The target is an HTH hxlR-type domain-containing protein.

Target sequence: MNSAVDHKECSSLIQDVLKIFSGKWSFLVLAELIQGKRRFNELRRNLGNVNTKGLTDTLRHLEESGMISRKVFPTVPVTVEYKLTEKGKEFHSIFKEMAAWGGKWLP

Starting binder: MKEKLEKYIEKGKEIIEKAKKTGENKEALKELEGLFEMIFEILEEAYNKGNEKDSKLAFLYLAILYILIVDFKKSLQ

The two are predicted to dock like this:
Amino acid sequence: MNSAVDHKECSSLIQDVLKIFSGKWSFLVLAELIQGKRRFNELRRNLGNVNTKGLTDTLRHLEESGMISRKVFPTVPVTVEYKLTEKGKEFHSIFKEMAAWGGKWLP
Amino acid sequence: MKEKLEKYIEKGKEIIEKAKKTGENKEALKELEGLFEMIFEILEEAYNKGNEKDSKLAFLYLAILYILIVDFKKSLQ
């Protein structure tokens, strides 16, 4: 096997990873959202009390990267939820398969 | 390179095991974040230098650590 796991495909994924994880809290946010959609304060609480500016910047970055979506509900007061997009879920699945492969074949 | 990455993963496992015993989960997450950043920097440096072998290896270990963190967070629920 060969072209399907060749230099171009792996390098493109690494490039995407470098871009996606450039946000300080990106991987923690993704790890949290794989378990379900969250409101901002739920994320802050579950991530060990990250600072508000840092989390806000990270969420904007991940939304701009297409990894998460932000949904506003017309409740009183207004409810804002974050969840993984299909892209974000697929990205997680790739990491899961790589980790499984590594655990099986690396000493 | 591989030895260094292996040490980071073993340290990650030790951090998680300690947190399960002590309940200091927020401190563990902060330490795991530090390890993730270390592997990420290795990946970034290798990628920017065109070192395909090292970047692929660092990427694999980054994925391993990410899943360890996901599993740890799942265990807290």

Every structure and ranking here reflects a computed view of the interface, not a laboratory measurement.

## Variant 1

Binder F59 touches target L13, I14, V17, F95 and M98, while binder I64 meets target A99 and G102. How do F59->L and I64->M, both in helix 3, compare with the start?

Prediction: The variant ranks better and becomes the reference, the design that later mutations build on until another outranks it. L59 keeps only target V17, F95 and M98, M64 keeps both partners, and binder K2 gains target L106. The smaller leucine may fit more easily, but neither mutation is tested alone.

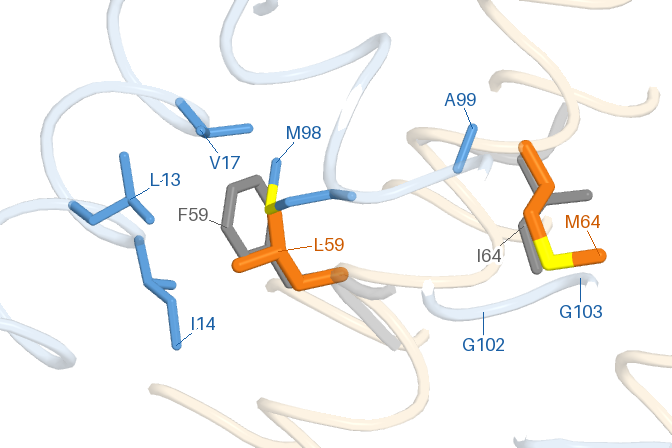
F59->L and I64->M, old side chains gray and new ones orange, with target residues including V17, M98 and A99 in blue. Here and below, any dashes link polar atoms that lie close in one sampled model; some don't hold up in repeat predictions, and the text doesn't count them.

## Variant 2

Binder A63 sits against target F95, M98 and A99, K73 touches target A31 and salt-bridges E32, and terminal Q77 grazes target Q35. What follows from A63->Q, K73->I and Q77->H?

Prediction: It ranks far worse. Q63 loses target A99 and I73 loses E32, though H77 rests on Q35. Binder L59 also leaves target M98, suggesting that glutamine crowds a tight, nonpolar site.

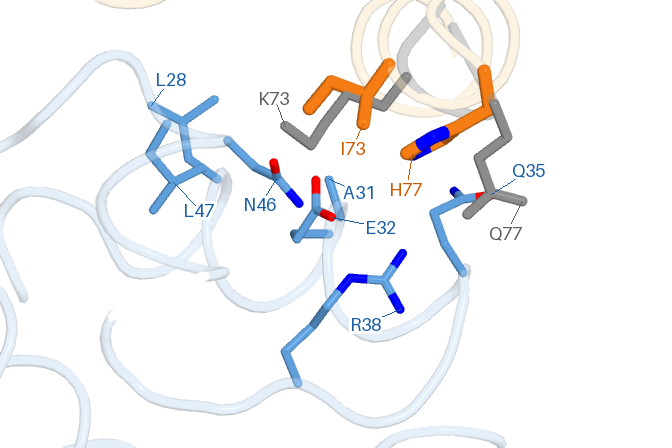
K73->I and Q77->H near target A31, E32 and Q35.

## Variant 3

Binder L59 contacts target V17, F95 and M98, and Y66 contacts target A31 and F95. What do L59->K and Y66->I do?

Prediction: The pair ranks far worse, and the binder cannot be placed reliably. Burying a charge, removing an aromatic ring or both could be responsible.

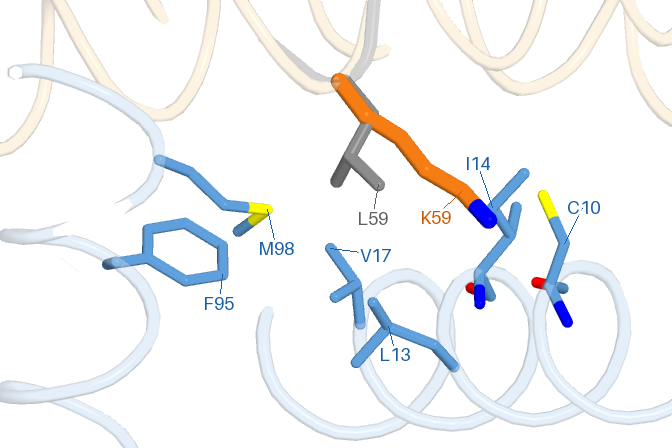
L59->K, laid onto the reference pose, near target V17, F95 and M98.

## Variant 4

In helix 2, binder F40 lies against target L18 and F21; in helix 3, I67 meets target F95, K96 and A99. How do F40->W and I67->V fare?

Prediction: The ranking is about level, so the reference stays. W40 adds target G23 and F27, V67 loses F95, and binder E37 forms a salt bridge with target K24. Gains and losses may cancel.

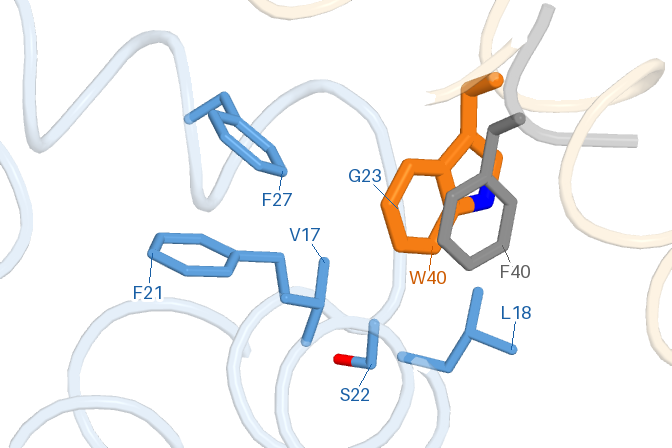
F40->W beside target L18, F21, G23 and F27.

## Variant 5

Binder K2, in helix 1, hydrogen-bonds to the backbone of target L106, and A63 faces target F95, M98 and A99. What happens with K2->M and A63->W?

Prediction: The result ranks far worse. M2 shifts to target P107, and W63 trades A99 for L13. Binder L59 and L62 lose target M98 and F21 respectively, so the bulky ring probably displaces its neighbors.

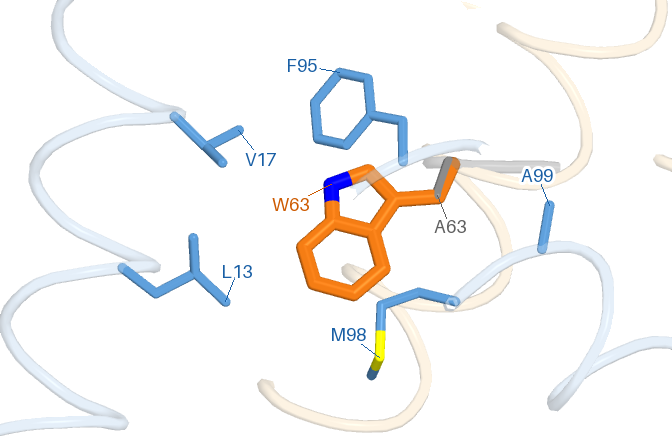
A63->W among target L13, F95, M98 and A99.

## Variant 6

Binder L32 grazes target F27, L43 rests on target I14 and L18, and E52 brushes target H7. Where do L32->D, L43->I and E52->I lead?

Prediction: They rank far worse, leaving no dependable model of the complex. Aspartate and isoleucine both favor helices less than leucine does, which might unsettle helix 2.

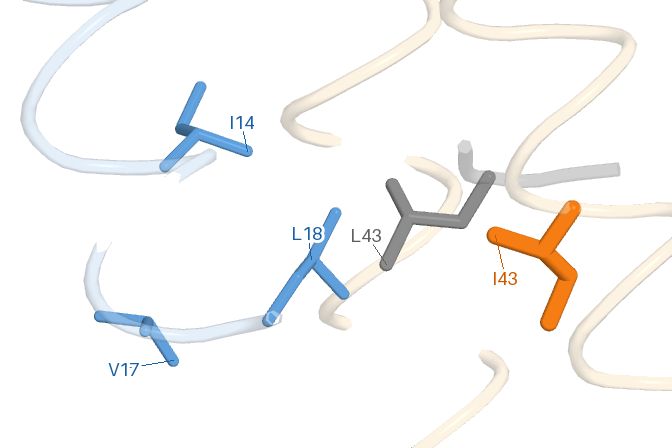
L43->I beside target I14, V17 and L18.

## Variant 7

Binder L57 and L62, in helix 3, touch target L106 and F21 respectively. What is the effect of L57->Y and L62->K?

Prediction: This variant ranks far worse, and its position on the target is uncertain. A charge beside the nonpolar F21 is a plausible cause, though the larger tyrosine may contribute.

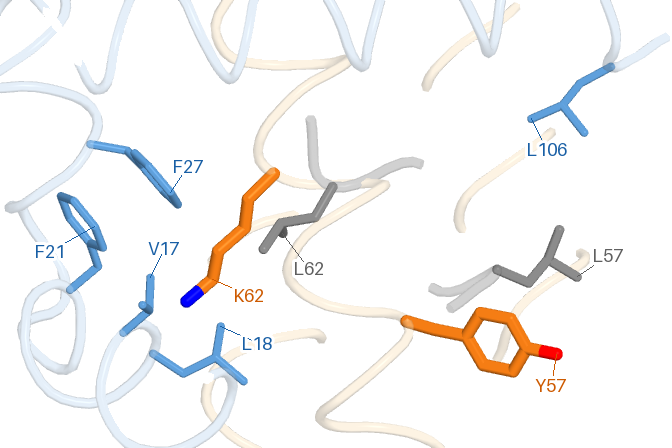
L62->K and L57->Y with target F21, F27 and L106.

## Variant 8

Binder E33 hydrogen-bonds to target W25 and touches F27, E44 meets target L18, and I67 meets target F95, K96 and A99. How do E33->K, E44->K and I67->M compare?

Prediction: Together they rank better and become the reference. K33 lies along target W25 and F27, K44 keeps L18, and M67 exchanges F95 for H92. Lysine may suit the aromatic rings, and flexible methionine may settle more easily, but the credit cannot be divided.

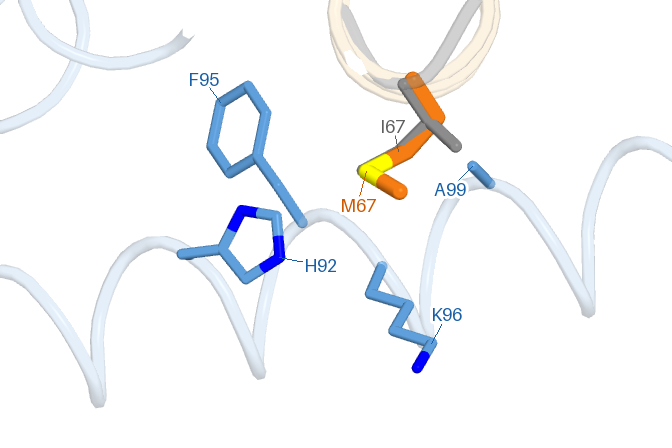
I67->M near target H92, F95, K96 and A99.

## Variant 9

Binder M64 covers target A99 and G102, while K73 touches target A31, salt-bridges E32 and hydrogen-bonds to the N46 backbone. What comes of M64->Y and K73->N?

Prediction: The design ranks worse. Y64 only grazes target A99, and N73 hardly reaches A31, E32 and Q35. Tyrosine may be too bulky for its site and asparagine too short.

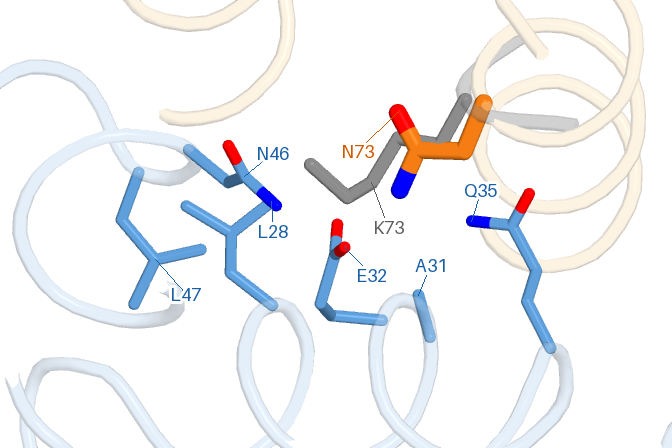
K73->N near target A31, E32 and N46.

## Variant 10

Binder E52 hydrogen-bonds to target H7, while Y66 contacts target F21 and F95 and hydrogen-bonds to H92. What about E52->Q and Y66->S?

Prediction: It ranks far worse, with no trustworthy placement. Glutamine is a mild change, so losing the ring is the likelier cause, consistent with variant 3.

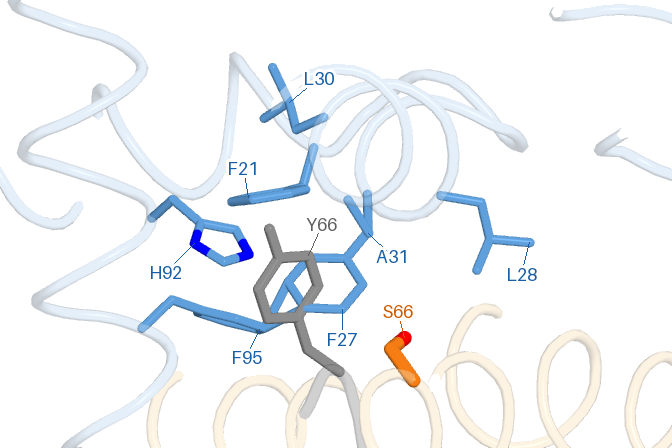
Y66->S among target F21, H92 and F95.

## Variant 11

Binder A63 adjoins target F95, M98 and A99, and K73 engages target A31, E32 and N46. How do A63->I and K73->Y rank?

Prediction: Far worse than the reference. I63 keeps its partners, while Y73 gains target L28 and loses the salt bridge. As with the other enlargements at 63, binder L59 loses target M98, again suggesting crowding.

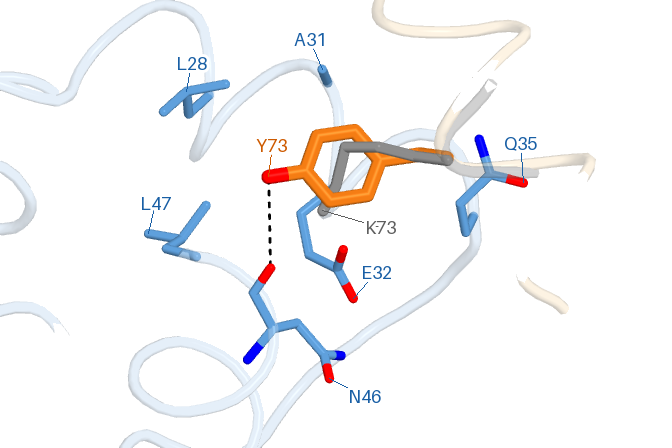
K73->Y near target L28, A31, E32 and N46.

## Variant 12

Binder K33 lies on target W25 and F27, K44 on target L18, and L57 on target L106. What do K33->M, K44->L and L57->I bring?

Prediction: The combination ranks worse. M33 and L44 keep the same partners, but I57 has no lasting target contact. That loss, or the removal of two positive charges, may explain the drop.

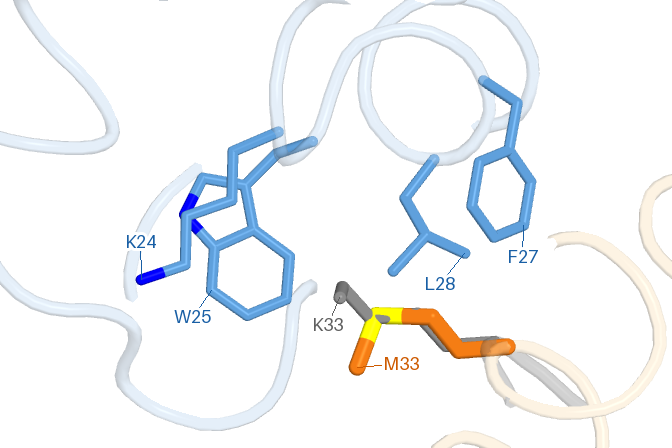
K33->M beside target W25 and F27.

## Variant 13

Binder E6, in helix 1, makes no consistent target contact, while K73 engages target A31, E32 and N46. What results from E6->N and K73->L?

Prediction: This pair ranks better and is carried forward as the reference. N6 stays off the interface. L73 gives up the polar bonds but touches target A31, E32 and L47, and binder L29 also reaches L47. The new nonpolar cluster plausibly outweighs the salt bridge, though an indirect effect of N6 remains possible.

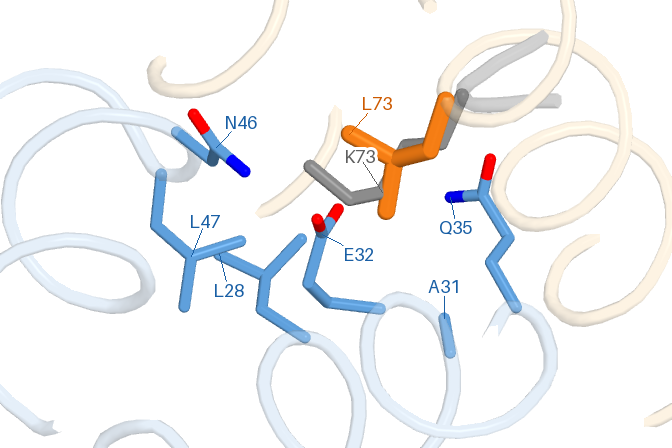
K73->L near target A31, E32 and L47.

## Variant 14

Binder F40 meets target L18 and F21, M64 meets target A99 and G102, and M67 meets target H92, K96 and A99. How do F40->Y, M64->P and M67->E fare?

Prediction: They rank worse. Y40 hydrogen-bonds to the target L18 backbone and E67 to target H92, but P64 loses G102 and binder L60 loses target M98. Proline may distort helix 3 enough to offset the new bonds.

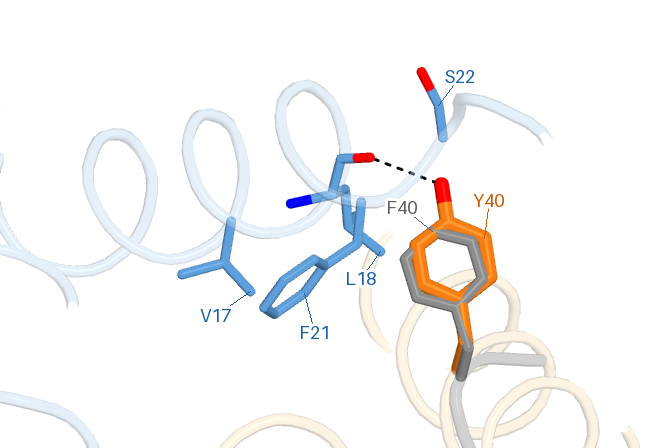
F40->Y beside target L18, F21 and S22.

## Variant 15

Binder K33 now touches target K24, W25 and F27, and L73 touches target A31, E32 and L47. What happens with K33->L and L73->K?

Prediction: The variant ranks worse. L33 contacts only target W25 and L28, while K73 regains its polar bonds and loses target L47. This fits a preference for leucine at 73, although the mutation at 33 could also account for it.

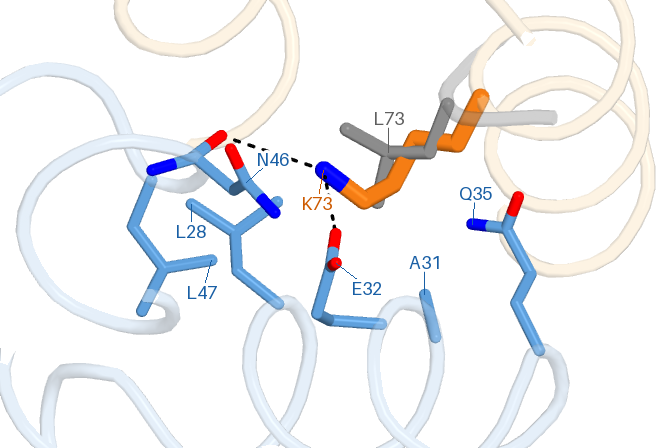
L73->K near target E32, N46 and L47.

## Variant 16

Binder K26 rests on target G48, S55 skims target I14, and V70 meets target A31 and H92. Where do K26->A, S55->G and V70->M land?

Prediction: The set ranks worse. A26 and G55 only brush their partners, M70 adds target I34, and binder Y47 loses hydrogen bonds to target S11 and Q15. Glycine may loosen helix 3, but no single cause is isolated.

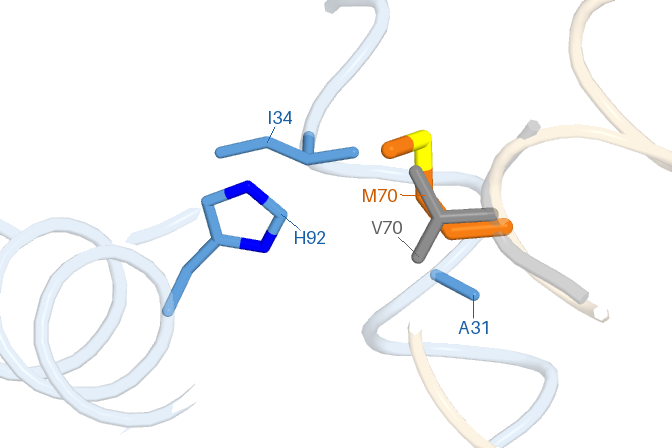
V70->M beside target A31, I34 and H92.

## Variant 17

Binder K33 contacts target K24, W25 and F27, and K44 contacts target L18. What follows from K33->L and K44->D?

Prediction: It ranks worse. L33 trades target K24 for L28, and D44 keeps L18. As in variant 15, binder Y66 and K74 lose target F21 and Q35 respectively, hinting that the shared leucine shifts the binder.

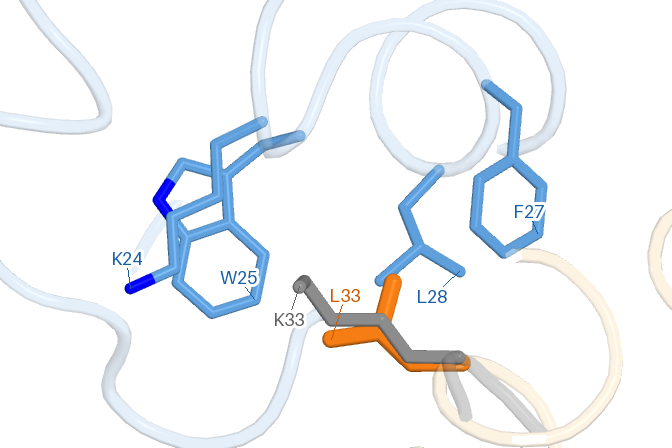
K33->L near target K24, W25, F27 and L28.

## What this target wants

The best design is variant 13, which ranks far better than the start and has a confidently predicted interface. It carries E6->N, E33->K, E44->K, F59->L, I64->M, I67->M and K73->L.

Final binder: MKEKLNKYIEKGKEIIEKAKKTGENKEALKELKGLFEMIFEILKEAYNKGNEKDSKLALLYLAMLYMLIVDFLKSLQ

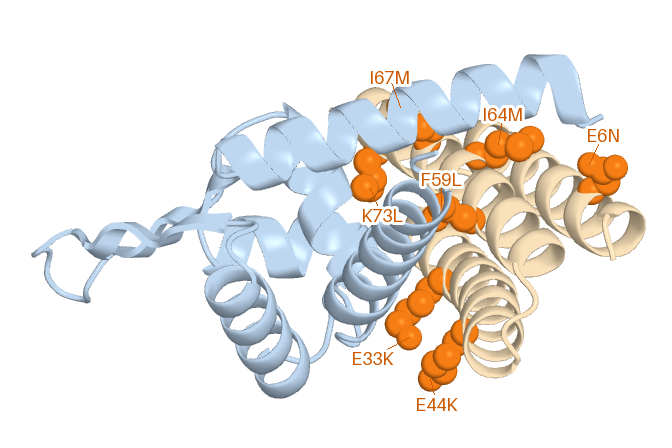
The final complex, target pale blue and binder pale orange, with side chains that differ from the start as orange spheres.

The predictions favor a largely nonpolar face built from two binder helices. On helix 2, F36, F40, L43 and Y47 cover target I14, L18, F21 and F27, with Y47 also hydrogen-bonding to target S11 and Q15. On helix 3, they favor leucine at 59 and 62, a small alanine at 63 against target F95, M98 and A99, flexible methionines at 64 and 67, and an aromatic ring at 66. Around the edges, they favor lysines at binder 33 and 44, leucine at 57 beside target L106, and leucine at 73 beside target L47.

The predictions disfavor variants that enlarge binder 63, remove the ring at 66, put charge at 32, 59 or 62, or introduce proline or glycine into helix 3. Extra hydrogen bonds or salt bridges do not guarantee a better rank. Because every variant combines mutations, each preference at a single position remains an inference.